Substitutions in a minibinder against a fungal putative gamma-glutamylcyclotransferase

The target is a putative gamma-glutamylcyclotransferase from Mortierellaceae, possibly one domain of it.

Target sequence: MTDPHPCFFYGSLMSTRVLNSVTRPGPEANLYTVPAAIRGYVRYSYHNEPYPGMIATKEEGCIVEGLLVFGHSLMDRFRLDQFEGSEYTREILSVKVLAPVPGDFNVMNGKKPLAAGDVIQSYVYVFTGPHAHLDQSRPWDYEAFKRDHLELWMSTSSDFV

Starting minibinder sequence: RKKTREEFLEYVKNEFDFLKKSKSELSDEDKAYLKEFREAAKIVFNELFGPDLDFDEIFDKLA

The predicted pose of the binder on its target:
Amino acid sequence: MTDPHPCFFYGSLMSTRVLNSVTRPGPEANLYTVPAAIRGYVRYSYHNEPYPGMIATKEEGCIVEGLLVFGHSLMDRFRLDQFEGSEYTREILSVKVLAPVPGDFNVMNGKKPLAAGDVIQSYVYVFTGPHAHLDQSRPWDYEAFKRDHLELWMSTSSDFV
Amino acid sequence: RKKTREEFLEYVKNEFDFLKKSKSELSDEDKAYLKEFREAAKIVFNELFGPDLDFDEIFDKLA
Repeated sequence: MTDPHPCFFYGSLMSTRVLNSVTRPGPEANLYTVPAAIRGYVRYSYHNEPYPGMIATKEEGCIVEGLLVFGHSLMDRFRLDQFEGSEYTREILSVKVLAPVPGDFNVMNGKKPLAAGDVIQSYVYVFTGPHAHLDQSRPWDYEAFKRDHLELWMSTSSDFV
Repeated sequence: RKKTREEFLEYVKNEFDFLKKSKSELSDEDKAYLKEFREAAKIVFNELFGPDLDFDEIFDKLA
């Protein structure tokens, strides 16, 4: 009955500043982050917002790279669910790790260490709102987000007050 | 769009009830997890919507 899946982040939550503002980790937090990727999805910019949405695609060879985070608590999950809101749905999907993970963090799989290329199940916030809200002509760029939008967004959005 | 207070409560209750029904018999570990789940939801509810309402009373009234 325990629910210790890691979370795969492909958007604004890839920023430690954003993630920490949502989960507010205490001194007892024990989190581990690795690069990861999901197949069969595409990531678009949200119209007139700095964050993205990710939707499924049947197009072969589509991959979204992001960050896989182990160690979140139940409270962290409730805070994340609230932050993502109604247009994103938390699903359990297969994700490939792109770097090793110490066994201690892989609770779901008997604390077995993971090697780069291994696939595990993860929580993923898939965009399930109207596709017209996504600009499907504009792929989302994390580095541009960090450079151009992160500071202003965090200082002005009600999500962070 | 963030969940309203009512949407948050419904969401938590639905997930709680789903987990409770996932097995015909609940082990002691299962019961401990459900207790932790409810406590975590209560803490986050109070963070988001303030302590003015009694989470336990409201949660117990939900179908």

All structures and binding outcomes here are computed predictions, not measurements.

What happens when the binder takes Arg1Gly and Glu29Ala, given that Arg1 hydrogen bonds through its backbone to target Ser86 and Glu29 only grazes target Thr2? The candidate ranks about level with the starting design, which stays in place. Gly1 keeps a backbone-to-backbone bond with Ser86, and Ala29 makes no lasting contact. Such a bond needs no side chain, which probably explains why glycine is tolerated.

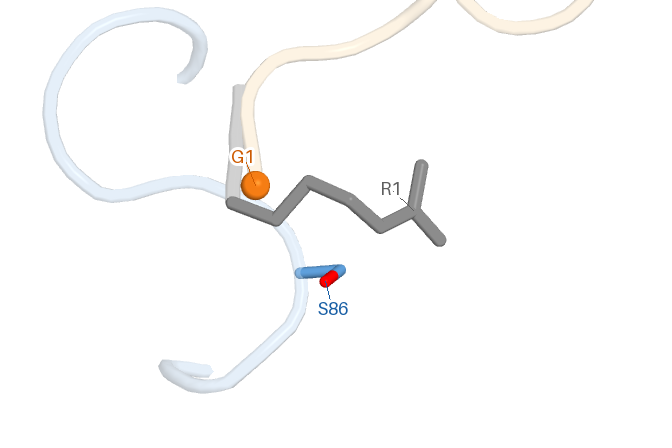
Arg1Gly beside target Ser86, with the old side chain in gray, the new residue in orange and the target in blue. Only one of the repeated predictions is pictured each time, with dashes for its possible hydrogen bonds; a bond that most other predictions lack is treated as absent in the text.

Binder Lys23, in a loop, brushes target Met1, while Glu47, in the second helix, forms salt bridges with target Arg24 and Arg79. How does a candidate with Lys23Leu and Glu47Gln fare? It ranks far lower. Leu23 has no steady contact, Gln47 manages only a hydrogen bond to Arg79, and binder Lys2 loses its salt bridge to target Asp159. Removing a negative charge from between the arginines is the likely cost, though the substitutions are not tested separately.

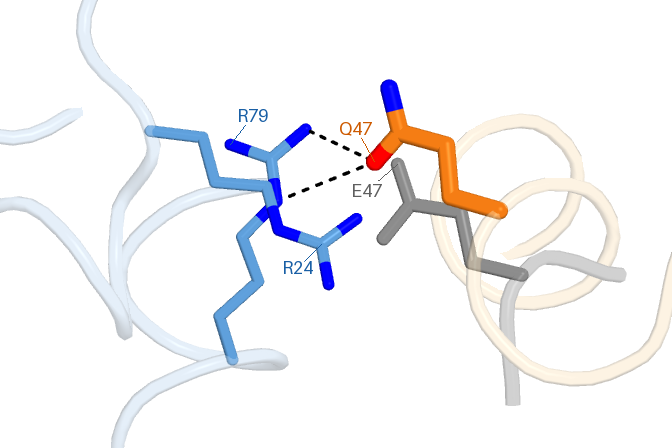
Glu47Gln with target Arg24 and Arg79.

What about Pro51Thr and Leu53Val, at binder loop positions that make no steady contact with the target? The pair is predicted to strengthen binding, and both are carried forward in the best design so far. Neither new residue engages the target, so contacts do not explain the gain. An effect on the binder's own shape is possible.

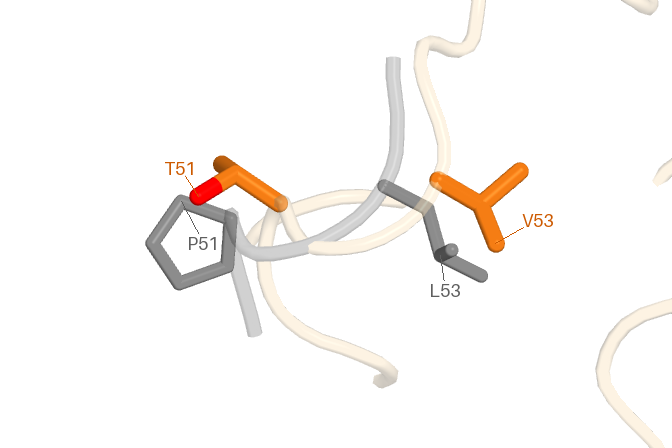
Pro51Thr and Leu53Val, with no target residue near enough to be drawn.

Val12, in the binder's first helix, rests against target Phe78. What does Val12Ala do? The ranking is essentially unchanged, and valine stays. Ala12 hardly reaches Phe78, but binder Phe8 now lies against that ring, perhaps making up for the smaller side chain.

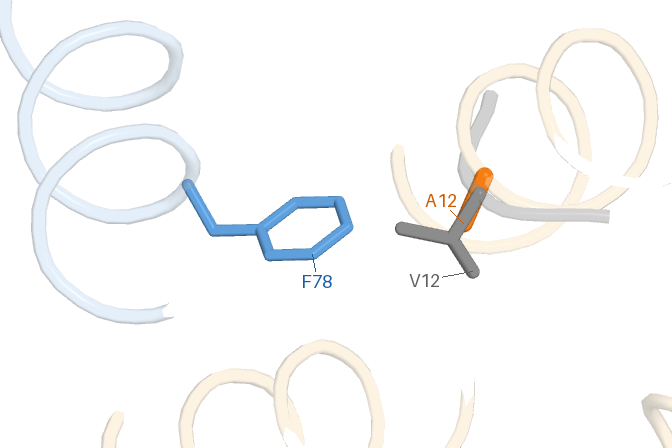
Val12Ala beside target Phe78.

How do Lys2Gln and Ala40Ile affect the design, when binder Lys2 pairs with target Asp159 and Ala40, in the second helix, nestles against target Leu74, Met75 and Phe78? Together they are predicted to weaken binding. Gln2 touches target Gln82 and Asp159 without a salt bridge, and Ile40 keeps alanine's neighbors. Elsewhere, binder Glu15 loses its salt bridge to target Arg77, and binder Tyr33 leaves Leu74. The branched isoleucine may crowd a close fit, but the lost charge could also contribute.

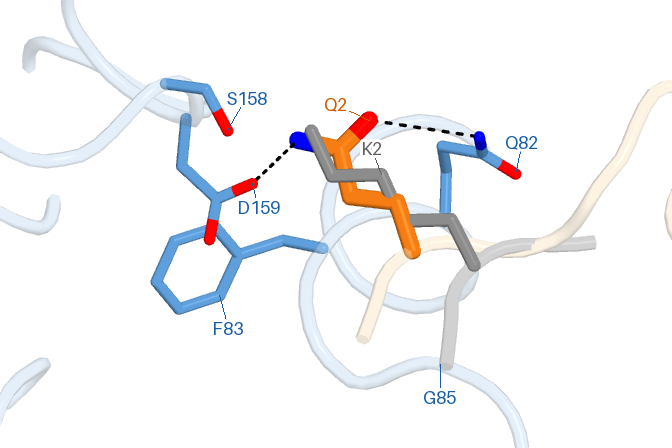
Lys2Gln with target Gln82, Phe83, Gly85, Ser158 and Asp159.

Tyr33, in the binder's second helix, lies against target Leu74. What follows from Tyr33Leu alone? This candidate ranks lower than the best design so far. Leu33 only skims target Met1, while binder Val12 loses contact with target Phe78 and Ala40 with target Met75. Leucine is hydrophobic, but it seems to lack the reach and broad face that let an aromatic ring cover Leu74.

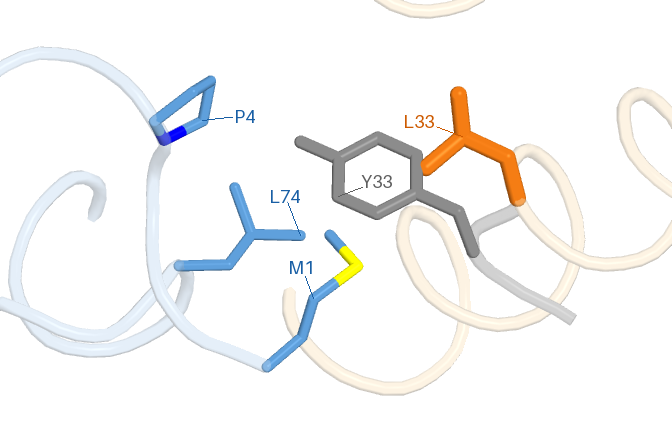
Tyr33Leu with target Met1, Pro4 and Leu74.

And if the binder takes Tyr33Met with Ala40Ile, changing both the ring on target Leu74 and the alanine against target Leu74, Met75 and Phe78? The ranking falls sharply. Met33 settles on target Met1 instead of Leu74, and although Ile40 retains its partners, binder Val12 and Val44 lose contact with target Phe78 and Arg79, respectively. Losing the ring and adding bulk at position 40 may both disturb how the helix sits, in unknown shares.

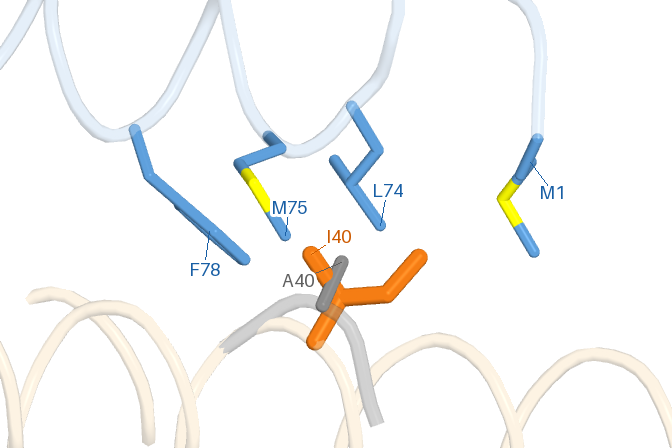
Ala40Ile with target Met1, Leu74, Met75 and Phe78.

Binder Glu36, also in the second helix, leans on target Met1. What is the effect of Glu36Met? Predicted binding is about the same, and the substitution is not kept. Met36 touches the same residue, suggesting that this contact neither needs a charge nor gains much from a more hydrophobic partner.

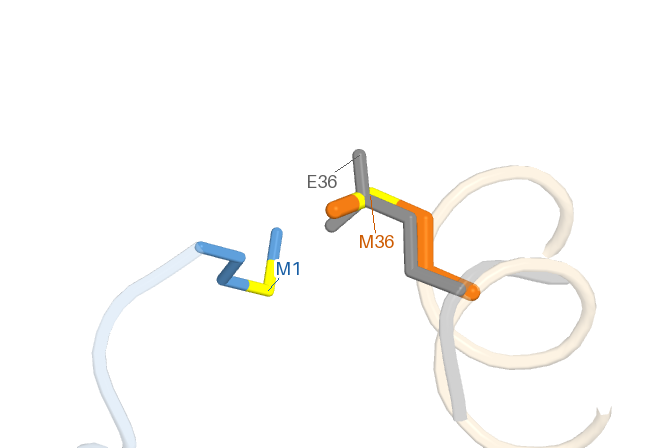
Glu36Met beside target Met1.

How does the binder respond to Arg1Met and Leu48Gln, where Arg1 bonds through its backbone to target Ser86 and Leu48, in the second helix, presses against target Gln82? The candidate ranks lower. The binder's new Met1 loses the bonding to Ser86 and only brushes the target there, and binder Lys2 loses its salt bridge to target Asp159. Gln48 still meets Gln82. Either the loosened N-terminus or the more polar side chain at position 48 could be responsible.

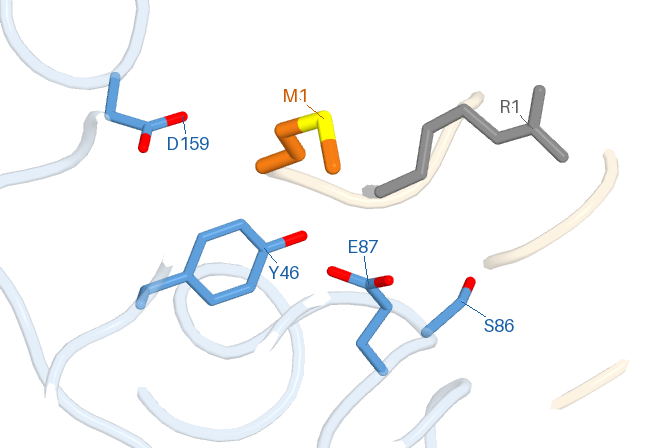
Arg1Met with target Tyr46, Ser86, Glu87 and Asp159.

Val44, in the binder's second helix, sits against target Met75, Phe78 and Arg79, while Glu36 touches target Met1. What comes of Glu36Asp with Val44Tyr? They are predicted to weaken binding greatly. Asp36 still touches Met1, and Tyr44 adds target Gln82 to valine's partners, but the binder loses its Val12–Phe78, Ala40–Met75 and Glu15–Arg77 contacts with the target. Since position 36 has already tolerated a change, the likelier cause is a tyrosine too large for its place, propping the surfaces apart.

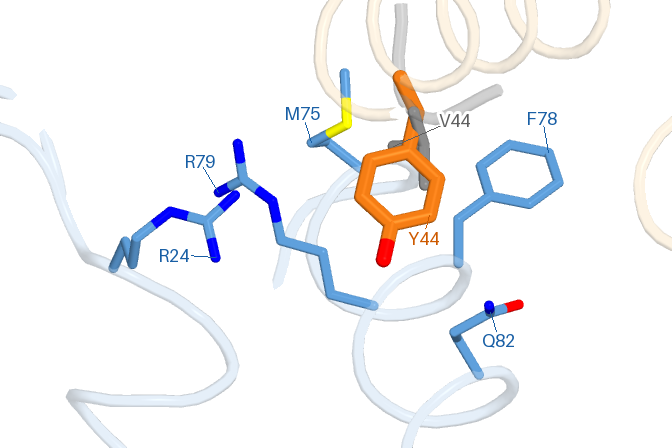
Val44Tyr with target Arg24, Met75, Phe78, Arg79 and Gln82.

What does Leu48Ser do by itself to a binder whose leucine rests on target Gln82? It ranks lower. Ser48 scarcely reaches Gln82, and the binder's N-terminus rearranges, losing the backbone-to-backbone bond from Arg1 to target Ser86 and the salt bridge from Lys2 to target Asp159. A small polar side chain probably cannot replace the nonpolar cover that leucine gives Gln82.

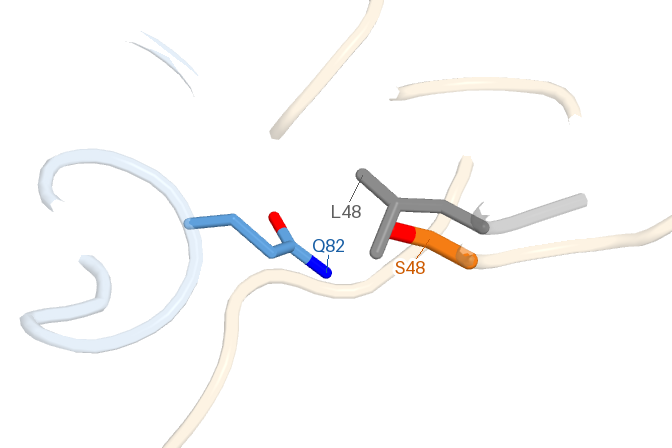
Leu48Ser beside target Gln82.

Suppose Leu48Ser comes with Lys2His, so that the binder changes both the leucine on target Gln82 and the lysine paired with target Asp159. Where does that candidate rank? It comes in lower than the best design so far. His2 lies against target Gln82, Phe83 and Asp159 and bonds to the Asp159 backbone, while Ser48 touches Gln82. Leu48Ser alone is enough to lower the ranking, so histidine need not be harmful, but its added contacts do not make up the loss.

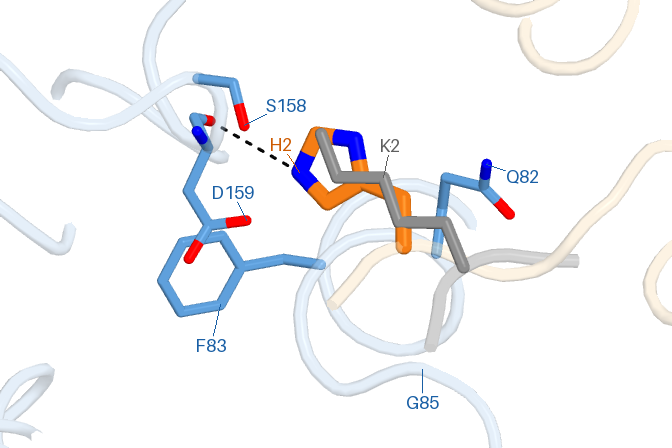
Lys2His with target Gln82, Phe83, Gly85, Ser158 and Asp159.

What happens with Glu36Asn and Val44Asp, replacing the binder glutamate beside target Met1 and the valine against target Met75, Phe78 and Arg79? The candidate ranks far lower. No reliable bound arrangement is predicted, so its contacts cannot be described. A plausible cause is the cost of burying aspartate's charge against methionine and phenylalanine, even with an arginine nearby, though Asn36 may contribute.

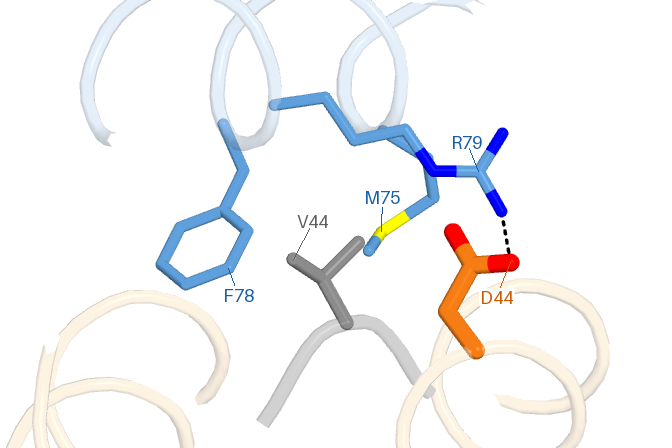
Val44Asp with target Met75, Phe78 and Arg79.

How does Leu48Lys, another replacement for the binder leucine on target Gln82, compare? It is predicted to weaken binding. Lys48 keeps the Gln82 contact but brings a positive charge close to target Arg24. Repulsion may add to the penalty, yet the uncharged serine also ranks lower, so the broader inference is that this position favors a nonpolar side chain.

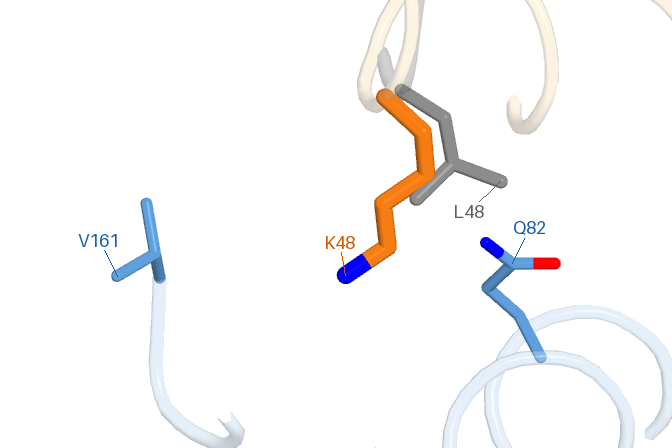
Leu48Lys with target Gln82 and Val161.

Lys3, in the binder's N-terminal loop, hydrogen bonds through its backbone to target Gln82. What does Lys3Tyr bring? The candidate ranks higher and becomes the best design so far, carrying Tyr3 forward. The backbone bond remains, and the tyrosine also lies against target Gln82, Gly85 and Ser86. Glycine leaves the target's backbone exposed, which probably offers a good resting place for a flat ring.

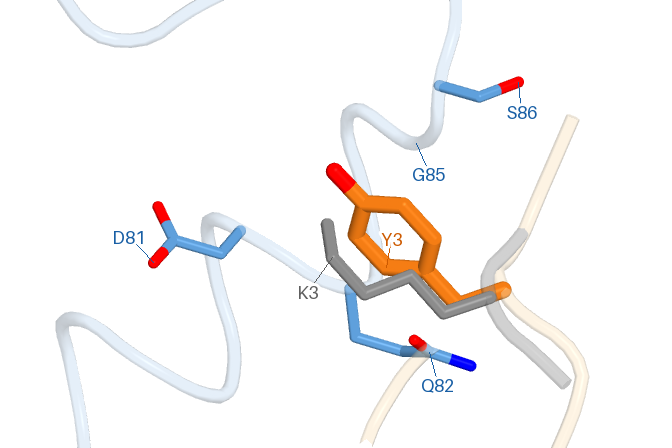
Lys3Tyr with target Asp81, Gln82, Gly85 and Ser86.

Binder Arg1 shares a backbone bond with target Ser86, and Tyr11, in the first helix, touches target Phe78 and Asp81 and hydrogen bonds to the latter. How do Arg1Lys and Tyr11His fare? They are predicted to strengthen binding, and both join the best design so far. Lys1 preserves the Ser86 bond. His11 gives up Phe78 but still touches and bonds to Asp81, while binder Phe8 gains contact with target Gln82. The smaller ring may let the helix settle more comfortably, though neither substitution can be credited alone.

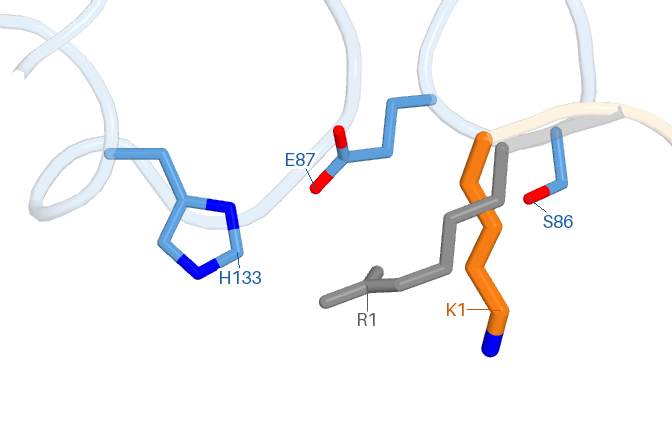
Arg1Lys with target Ser86, Glu87 and His133.

What results from Val44Asp with Phe49Ser, when binder Val44 fits against target Met75, Phe78 and Arg79 and Phe49 just grazes target Gln82? The ranking drops steeply, and the complex cannot be modelled with confidence. Both candidates containing Asp44 behave this way despite different accompanying substitutions, which points toward a poorly tolerated charge on the hydrophobic patch. Losing Phe49 might also unsettle the binder's fold.

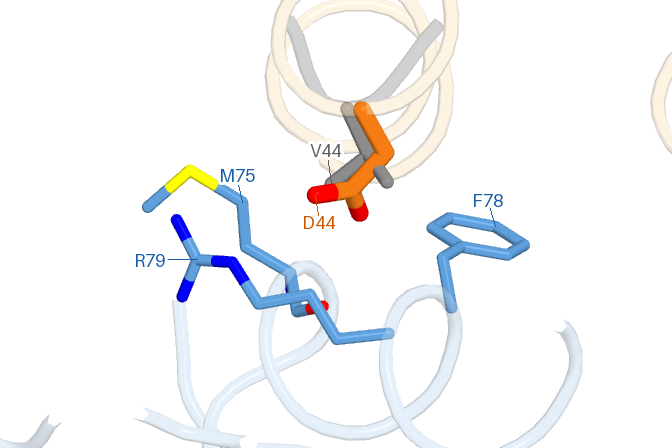
Val44Asp, with the variant laid onto the earlier design's pose, beside target Met75, Phe78 and Arg79.

With binder Val12 on target Phe78 and Tyr33 on target Leu74, what do Val12Leu and Tyr33Trp do? The candidate ranks roughly even with the best design so far and is not adopted. Leu12 stays on Phe78, and Trp33 holds Leu74 while reaching target Met1 and Pro4, although binder Ala40 loses target Met75. Unlike leucine or methionine at position 33, tryptophan preserves the Leu74 contact, consistent with a preference for an aromatic ring.

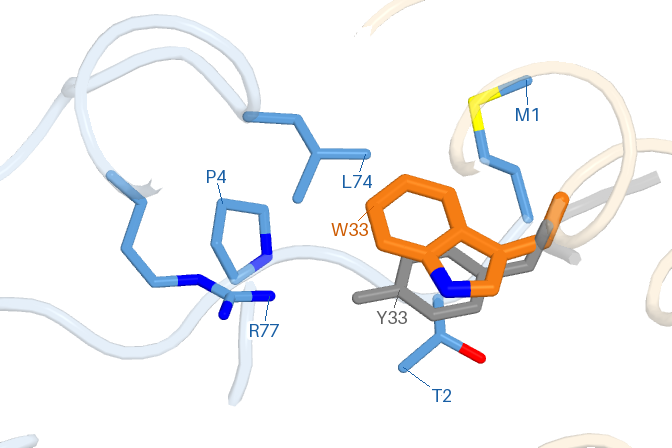
Tyr33Trp with target Met1, Thr2, Pro4, Leu74 and Arg77.

Binder Lys2 forms a salt bridge with target Asp159 and bonds to its backbone, while Glu36 touches target Met1. What is the outcome of Lys2Glu with Glu36Gln? Predicted binding changes little, and neither is kept. Gln36 stays on Met1, Glu2 places a negative charge near Asp159, and binder Phe8 gains contact with target Phe78. Tolerance of this charge reversal suggests that the salt bridge contributes little, which also shifts suspicion for the earlier Lys2Gln and Ala40Ile result toward the isoleucine.

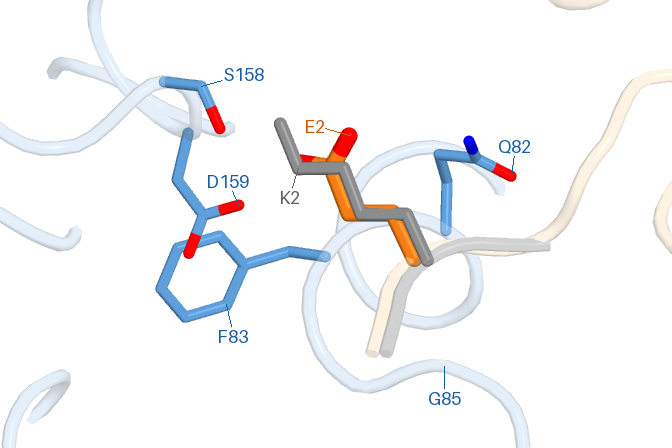
Lys2Glu with target Gln82, Phe83, Gly85, Ser158 and Asp159.

The best design overall carries Arg1Lys, Lys3Tyr, Tyr11His, Pro51Thr and Leu53Val. It ranks far higher than the starting design, and its interface is predicted with confidence.

Final sequence: KKYTREEFLEHVKNEFDFLKKSKSELSDEDKAYLKEFREAAKIVFNELFGTDVDFDEIFDKLA

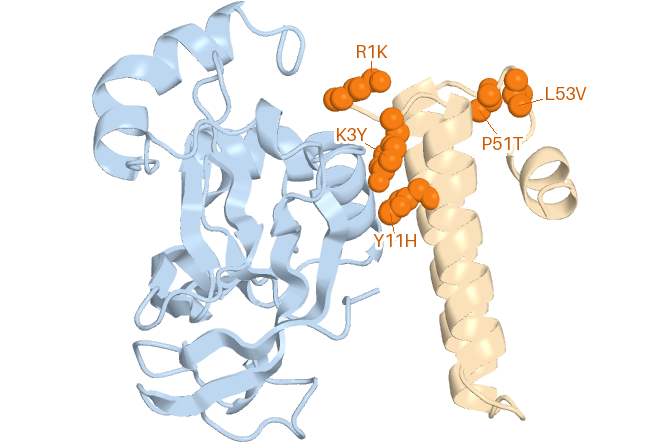
The whole final complex, with the target in pale blue, the binder in pale orange and side chains that differ from the start as orange spheres.

The predictions favor a close, largely nonpolar fit along the target helix bearing Leu74, Met75, Phe78 and Gln82. On the binder, that means an aromatic ring at position 33, a small alanine at 40, a compact valine at 44 and a leucine at 48, with Phe37, Ala41 and Ile43 completing the modelled surface. Around this core, the favored design has Glu47 paired with target Arg24 and Arg79, Glu15 paired with target Arg77 and Arg90, His11 bonded to target Asp81, and Tyr3 lying over target Gly85 and Ser86.

Binder positions 2, 12 and 36 appear more forgiving, and position 1 contributes mainly through its backbone. The predictions argue against losing the ring at 33 or placing a polar or charged residue at 48. On the evidence of paired substitutions, they also disfavor bulk at 40, a large ring or negative charge at 44, and removal of the charge at 47.